# Side-chain substitutions in a minibinder against a Pedobacter africanus AraC-type DNA-binding protein

Target sequence: MENYIPPDWKMMNRLQELIEGNFREKHDLQFYCGALGITIRRLNKVTRFYFKKTLYELLQDRIHKEAVFLLSETTMTAKEICYELGVCDPAHFTRSFTLMEGVTPSEFRNVRRKLINNAVST

Starting binder sequence: MSALEFIRRYYRIFGDRSQLAHMFRGYVEAARARLSPEEARRAIREFYRALREVLAENGIEIDPEIERIYREA

Predicted complex (target, then binder):
Amino acid sequence: MENYIPPDWKMMNRLQELIEGNFREKHDLQFYCGALGITIRRLNKVTRFYFKKTLYELLQDRIHKEAVFLLSETTMTAKEICYELGVCDPAHFTRSFTLMEGVTPSEFRNVRRKLINNAVST
Amino acid sequence: MSALEFIRRYYRIFGDRSQLAHMFRGYVEAARARLSPEEARRAIREFYRALREVLAENGIEIDPEIERIYREA
């Protein structure tokens, strides 16, 4: 065998693909569990083993990464970003983003814009 | 599905290097539980090389913990 394939490795690869393809629209954890044919309890045991995170945390990480991208690369408002990411509450989005980044979405964008403008001005 | 593809997909999707040492430790544990010592050493070496390749591709310094895990394996 060219590579050792741990138990549940194939399932974890499938989970990664499911998150990437669905994170904007499918926030219900049961969607992912159903697609993999596994309970949330068993899935979280495996995700903690390989990634030190629950399914919820992995999903939130991907959503957050996209929020960072949208703040960096577009002029979308927090409300527009929430719509794009399927997050219904801009206040919750702002709190969660701030907890993860240490600055508000607006502050994050302001720092990025200053860095971009400085690089362009030379 | 190779170790390289698994690690590369993880980093591409999540952009999170902070769990790579944990992932490696889990892989080592799984390999030792399931394989002969010789097979486990080979599998661990391949996974370690894959980790280094993904780190190099992305300009990421190797976490000393990864080196420690490999040395102890």

The site comprised the target's N-terminal loop (Tyr4, Pro6), a helical stretch from Trp9 to Glu20, an aromatic patch (Phe49, Tyr50, Phe51) and a helix bearing Leu58, Arg62 and Lys65. The 73-residue binder met it mainly through helices 1 and 2. All structures and binding outcomes here were computed, not measured. Below, residues belong to the binder unless assigned to the target.

## Round 1: Gly26 to Ala, Ala30 to Ser

In helix 2, Gly26 grazed target Phe49, and Ala30 grazed target Tyr4 and Pro6. With both substitutions installed, the binder was predicted to be superior, and it became the incumbent, the design on which further substitutions were made. Ala26 packed against target Phe49 and Tyr50, while Ser30 hydrogen-bonded to target Tyr4. Either small addition may have filled unused space.

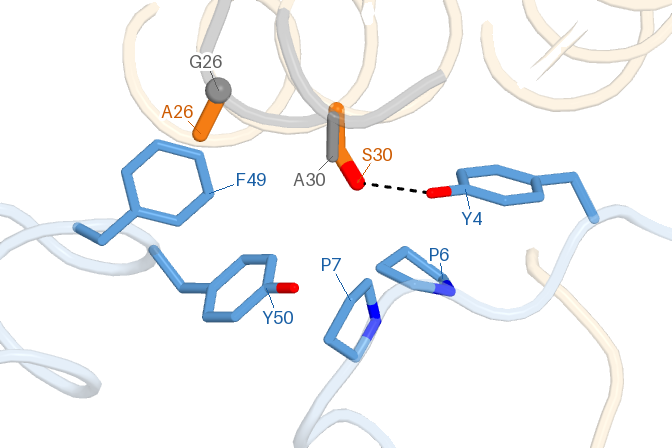
Ala30 to Ser and Gly26 to Ala (old side chains gray, new orange) beside target Tyr4, Phe49 and Tyr50 (blue). Only one of the repeated predictions is pictured each time, with dashes for its possible hydrogen bonds; the text goes by what most predictions agree on, which may be fewer bonds.

## Round 2: Arg9 to Tyr, Ser30 to Glu

Arg9, in helix 1, formed a salt bridge with target Glu17 and a hydrogen bond with target Asn13; Ser30 bonded to target Tyr4. The variant was modelled to hold the target more loosely than the incumbent did. Both new residues kept some packing but lost these polar interactions, a plausible cause.

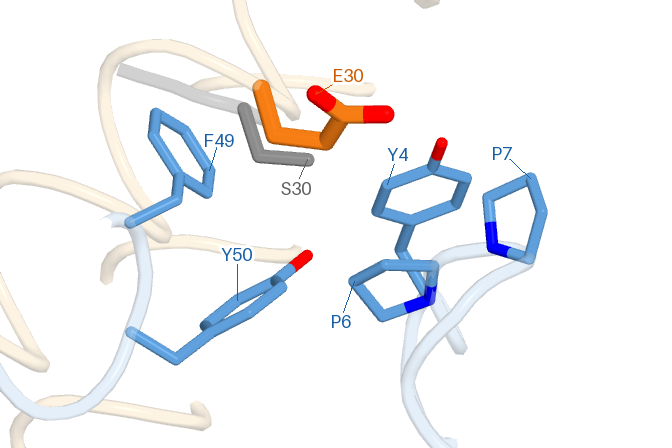
Ser30 to Glu beside target Tyr4 and Pro6.

## Round 3: Tyr11 to Phe, Phe14 to Ile, Leu35 to Ile, Ala43 to Val

In helix 1, Phe14 lay against target Ile19, Leu58 and Arg62, and Tyr11 brushed target Lys65. Leu35 and Ala43 touched target Tyr4. Predicted association was strongly disfavored relative to the incumbent. Ile14 only skimmed target Gln16 and Leu58, whereas the other substituted positions kept their contacts, suggesting that losing the ring mattered.

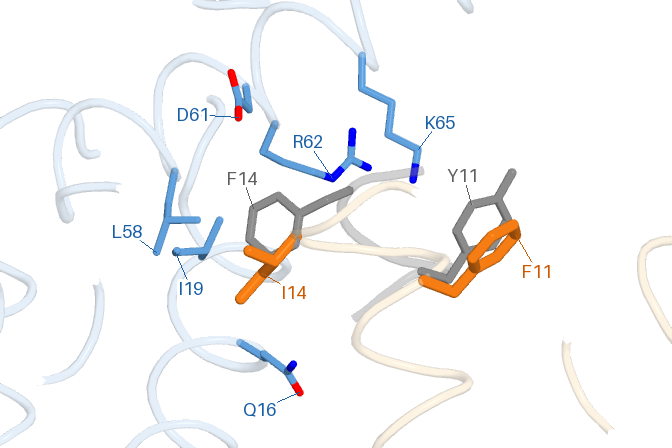
Phe14 to Ile and Tyr11 to Phe near target Ile19, Leu58, Arg62 and Lys65.

## Round 4: Ala3 to Asn, Arg9 to Gln, Ser18 to Gly, Tyr27 to Phe

Ala3 grazed target Trp9, Arg9 paired with target Glu17, Tyr27 bonded to the backbone of target Tyr4, and Ser18 had no lasting contact. Binding was expected to increase, and all four substitutions were carried forward. Asn3 hydrogen-bonded to target Trp9, Phe27 retained packing on the target's N-terminal loop, and Phe6 and Tyr10 engaged target Gln16. These gains apparently outweighed the polar interactions lost at positions 9 and 27.

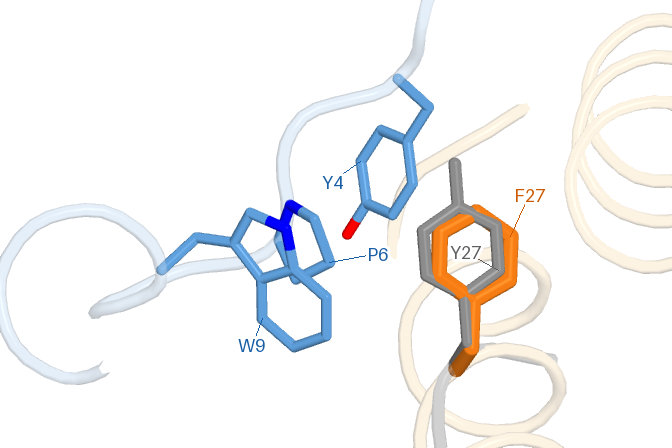
Tyr27 to Phe beside target Tyr4, Pro6 and Trp9.

## Round 5: Met23 to Pro, Ala26 to Asp, Glu29 to Gln, Ser30 to Gln

These helix 2 residues together covered target Tyr4, Trp9 and the aromatic patch. Placed in the incumbent, the substitutions shifted predicted binding very unfavorably, and no reliable bound arrangement emerged. Proline could have disrupted the helix, and aspartate would have pressed a charge against aromatic rings.

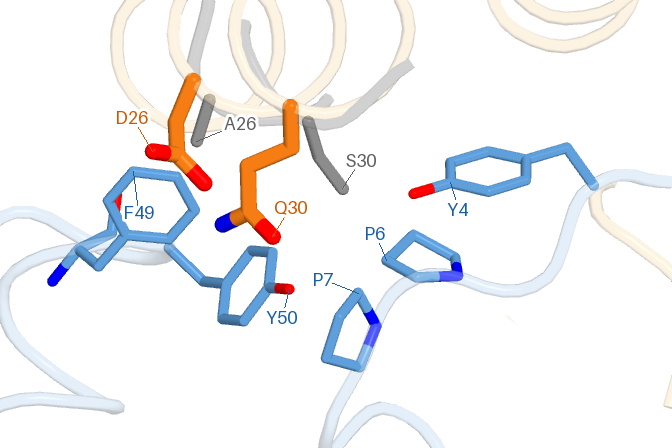
Ser30 to Gln and Ala26 to Asp, laid onto the earlier pose near target Tyr4, Phe49 and Tyr50.

## Round 6: Ile13 to Asp, Gly15 to Glu, Ser30 to Tyr

Ile13 rested on target Gln16 and Glu20, Gly15 brushed target Lys65, and Ser30 bonded to target Tyr4. The interface was computed to bind far worse, and the binder could not be placed with confidence. Asp13 may have repelled target Glu20, and tyrosine may have crowded position 30.

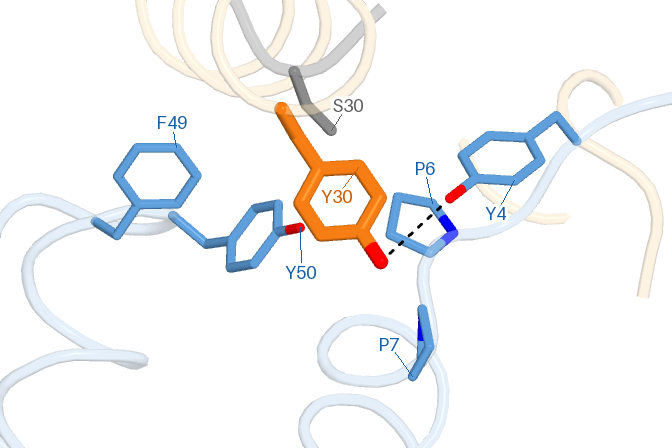
Ser30 to Tyr near target Tyr4, Pro6 and Phe49.

## Round 7: Met1 to Glu, Tyr10 to Leu, Ala26 to Met

Met1 touched target Asn13, Tyr10 spanned target Gln16 and Phe51, and Ala26 faced target Phe49 and Tyr50. With these substitutions installed, the binder was predicted to be markedly inferior. Glu1 left target Asn13 and Leu10 lost target Gln16, while Met26 kept its position's partners. Asn3, Phe6 and Phe14 also lost contacts, suggesting a disturbed fit of helix 1.

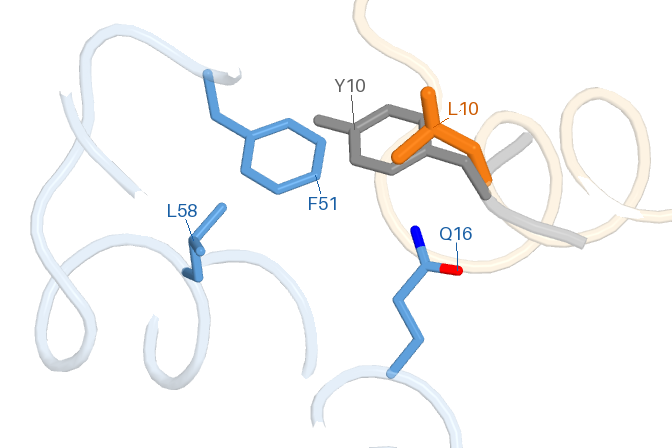
Tyr10 to Leu beside target Gln16, Phe51 and Leu58.

## Round 8: Asn3 to Phe, Phe6 to Tyr, His22 to Asn, Ala31 to Met

Asn3 bonded to target Trp9, and His22 to the backbone of target Arg48 and Phe49. Phe6 nestled among target Trp9, Met12 and Phe51; Ala31 touched target Tyr4. The modelled hold was much looser than the incumbent's. Those hydrogen bonds disappeared, and Met31 moved to target Pro6. Tyr6 bonded to target Gln16 but left target Met12 and Phe51, so both polar and nonpolar losses probably contributed.

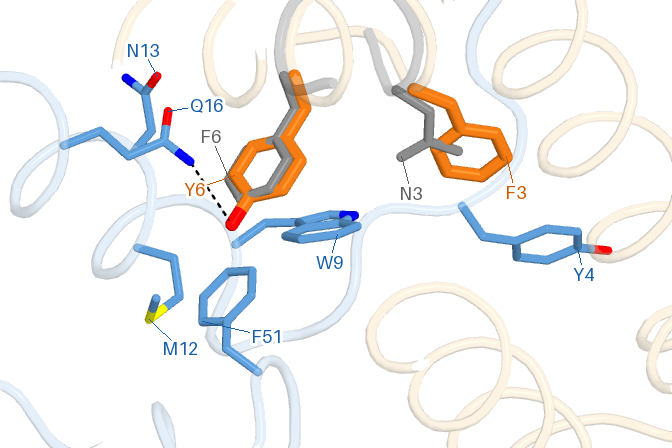
Phe6 to Tyr and Asn3 to Phe near target Trp9, Met12, Gln16 and Phe51.

## Round 9: Tyr10 to Leu, Phe14 to Trp, Ala43 to Leu

Tyr10 bonded through its backbone to target Gln16, Phe14 met target Ile19, Leu58 and Arg62, and Ala43 touched target Tyr4. Computed association was heavily disfavored. Leu10 lost the bond, Leu43 made only glancing contact, and Trp14 exchanged target Ile19 and Arg62 for target Gln16 and Phe51. The larger ring may not have fitted where phenylalanine sat.

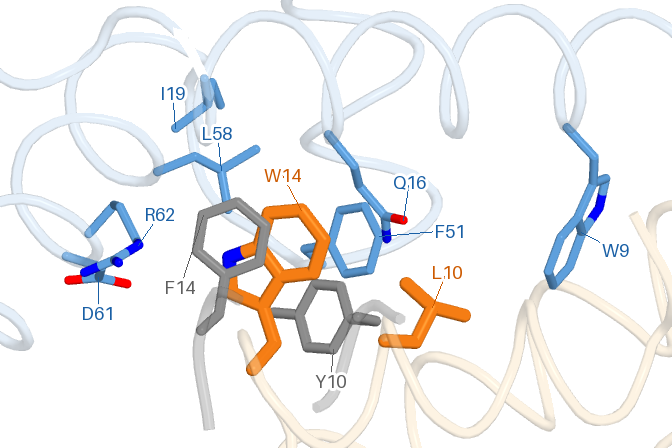
Phe14 to Trp and Tyr10 to Leu near target Gln16, Ile19, Phe51 and Leu58.

## Round 10: Tyr10 to Phe, Arg12 to Gln, Phe27 to Leu, Glu29 to Leu

The backbones of Tyr10 and Arg12 bonded to target Gln16 and Lys65, respectively. Phe27 touched target Tyr4 and Pro6, and Glu29 touched target Phe49. Binding was expected to decrease. Gln12 kept its bond, but Phe10 did not; Leu27 shifted from target Tyr4 toward target Trp9 and Tyr50, and Leu29 disengaged. Any of these losses could have been responsible.

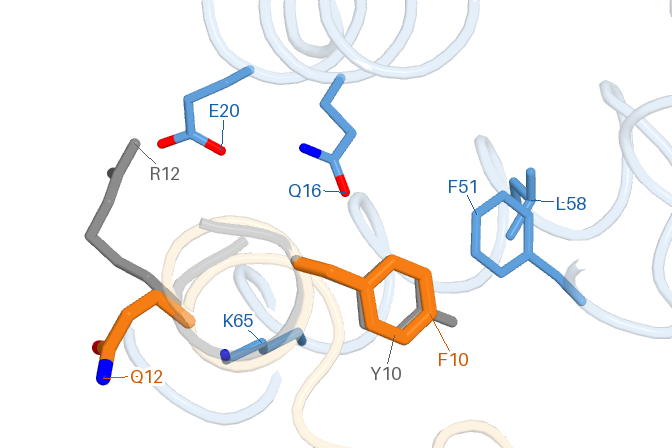
Tyr10 to Phe and Arg12 to Gln near target Gln16, Phe51 and Lys65.

## Round 11: Glu5 to Asp, Glu29 to Lys, Arg42 to Glu

Glu5 had no stable contact, Glu29 leaned on target Phe49, and Arg42 in helix 3 formed a salt bridge with target Glu2. The substitutions shifted predicted binding favorably, giving a new incumbent. Lys29 stayed on target Phe49, the salt bridge vanished, and Gln9 gained a hydrogen bond to target Gln16. Contacts at the substituted positions did not explain the improvement.

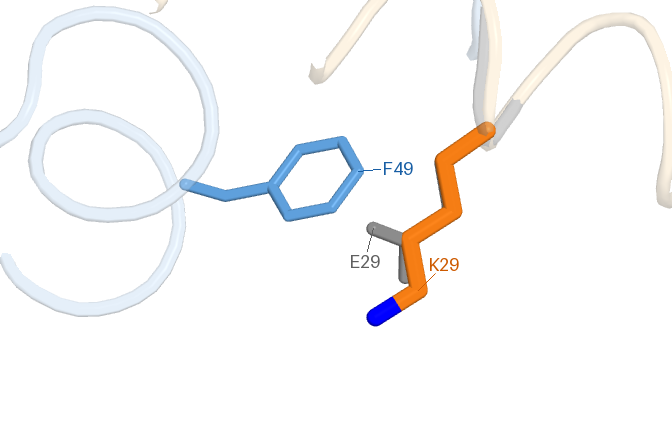
Glu29 to Lys beside target Phe49.

## Round 12: Gln9 to Leu, Gln19 to Ile, Phe27 to Tyr, Ile60 to Leu

Gln9 bonded to target Asn13 and Gln16, Gln19 touched target Lys53, Phe27 lay on target Tyr4 and Pro6, and Ile60 had no steady partner. The interface was computed to bind worse. Ile19 added packing and Tyr27 regained its bond to target Tyr4, but Leu9 could not make glutamine's hydrogen bonds, which perhaps outweighed those gains.

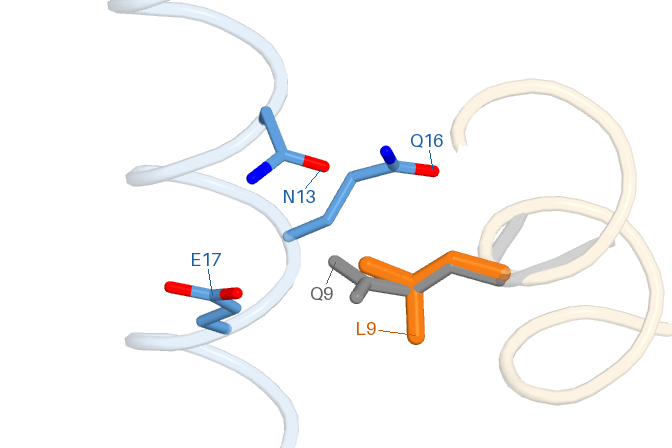
Gln9 to Leu beside target Asn13, Gln16 and Glu17.

## Round 13: Ile13 to Phe, Arg17 to Leu, Ala26 to Gly, Ser30 to Gly

Ile13 touched target Gln16 and Glu20, loop residue Arg17 paired with target Glu101, and Ala26 and Ser30 met the target's aromatic patch and Tyr4, respectively. The resulting binder was predicted to be far inferior. Phe13 kept the same partners, but the salt bridge was lost and both glycines scarcely reached the target. Glycine may also have destabilized helix 2.

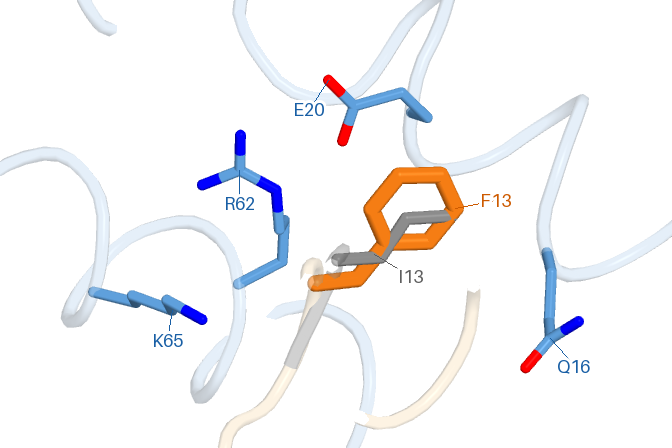
Ile13 to Phe beside target Gln16 and Glu20.

## Round 14: Asn3 to Glu, Phe14 to Leu, Arg34 to Ser, Glu42 to Met

Asn3 bonded to target Tyr4 and Trp9, and Phe14 met target Ile19, Leu58 and Arg62. Arg34 lay on target Tyr4 and Pro7; Glu42 grazed target Met1. The variant was modelled to hold on far more loosely. Although Ser34 bonded to target Tyr4, Glu3 lost asparagine's bonds and Leu14 retained only target Leu58, probably weakening the attachment of helix 1.

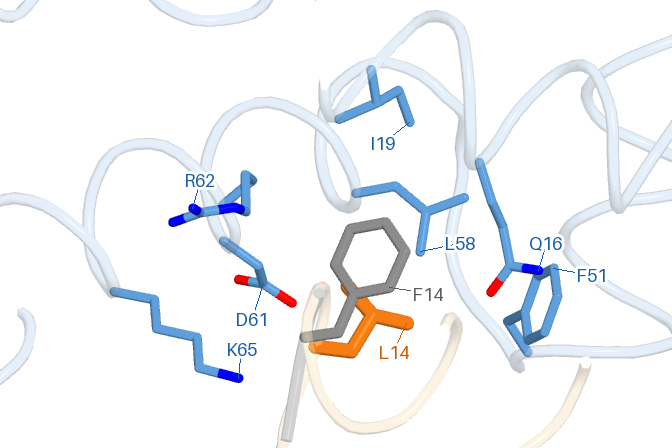
Phe14 to Leu beside target Ile19, Leu58 and Arg62.

## Round 15: Phe14 to Lys, Gln19 to Tyr, Phe27 to Tyr

Phe14 occupied the surface around target Leu58, Gln19 touched target Lys53, and Phe27 met target Tyr4 and Pro6. Predicted association was strongly disfavored, with no dependable pose. Placing a charged lysine against largely nonpolar surface was one possible cause.

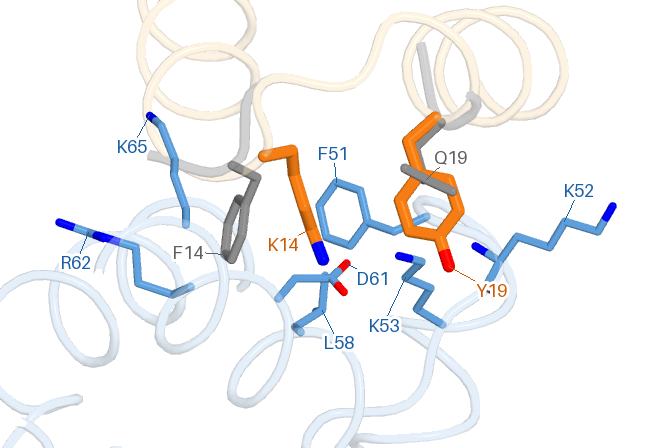
Phe14 to Lys and Gln19 to Tyr, laid onto the earlier pose near target Lys53, Leu58 and Arg62.

## Round 16: His22 to Leu, Ala26 to Met, Glu42 to Met, Glu46 to Asp

His22 bonded to the backbone of target Arg48 and Phe49, and Ala26 faced the target's aromatic patch. Glu42 and Glu46 grazed target Met1 and Asn3, respectively. Binding was expected to fall sharply. Leu22 and Met26 preserved the packing, but histidine's hydrogen bonds were gone, suggesting that nonpolar contact alone was insufficient here.

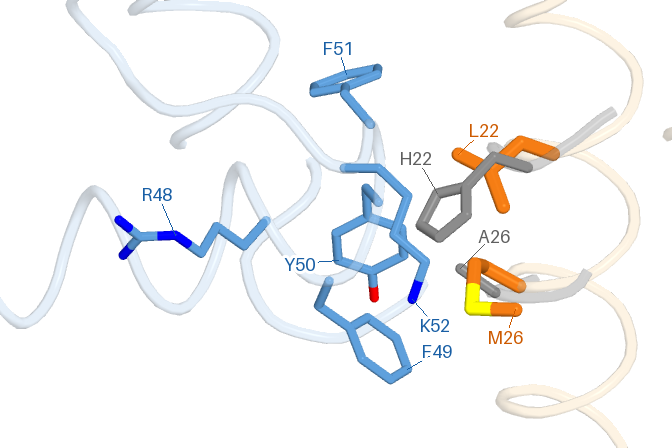
His22 to Leu and Ala26 to Met beside target Arg48 through Lys52.

## Round 17: Met23 to Ile, Val28 to Ile, Arg34 to His

Met23 bridged target Trp9 and Phe51, Arg34 touched target Tyr4 and Pro7, and Val28 made no sustained contact. The substitutions shifted computed binding unfavorably. His34 added a hydrogen bond to target Tyr4, but Ile23 lost target Trp9, possibly because its branched side chain lacked methionine's reach.

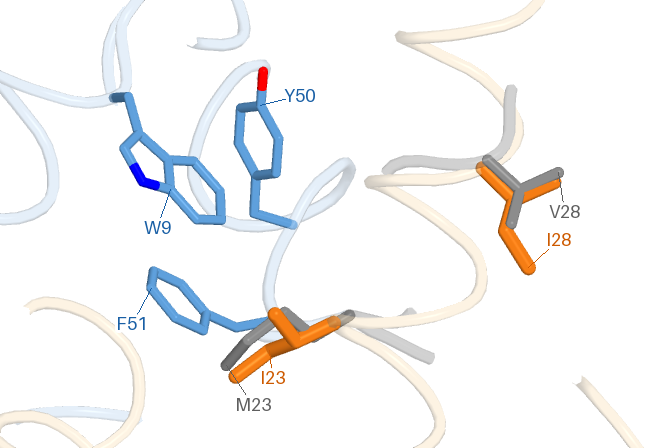
Met23 to Ile and Val28 to Ile with target Trp9, Tyr50 and Phe51.

## The resulting design

The best design combined the substitutions of rounds 1, 4 and 11. It had a confidently modelled interface and was predicted to bind far better than the starting binder.

Final binder sequence: MSNLDFIRQYYRIFGDRGQLAHMFRAFVKSARARLSPEEAREAIREFYRALREVLAENGIEIDPEIERIYREA

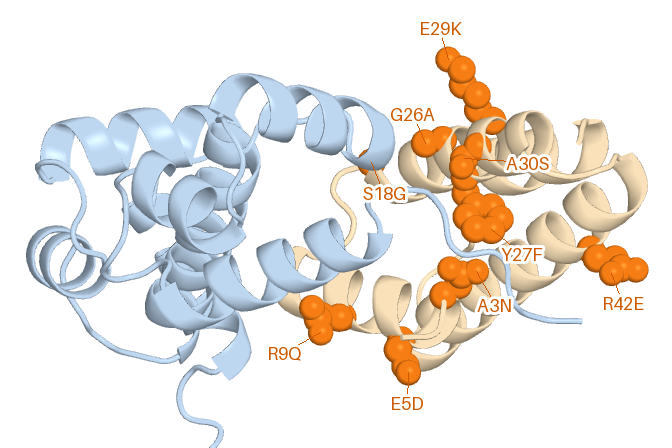
The final complex, with the target pale blue, the binder pale orange and side chains differing from the start as orange spheres.

Because substitutions always came in groups, preferences at single positions remained inferences. On helix 1, the predictions favored Phe6 against target Trp9, Met12 and Phe51, Tyr10 across target Gln16 and Phe51, and Phe14 against target Ile19, Leu58 and Arg62. Ile13 extended this packing, and the amides Asn3 and Gln9 supplied hydrogen bonds. On helix 2, they favored His22 bonding to the target backbone, a long, flexible Met23, a compact Ala26 at the target's aromatic patch, and aromatic Phe27 with small, polar Ser30 at target Tyr4.

The predictions disfavored every variant that replaced Phe14, whether with an aliphatic, larger aromatic or charged residue. They also disfavored variants that removed Tyr10 or His22, or that placed glycine or anything larger than Ala26 and Ser30 at those two positions.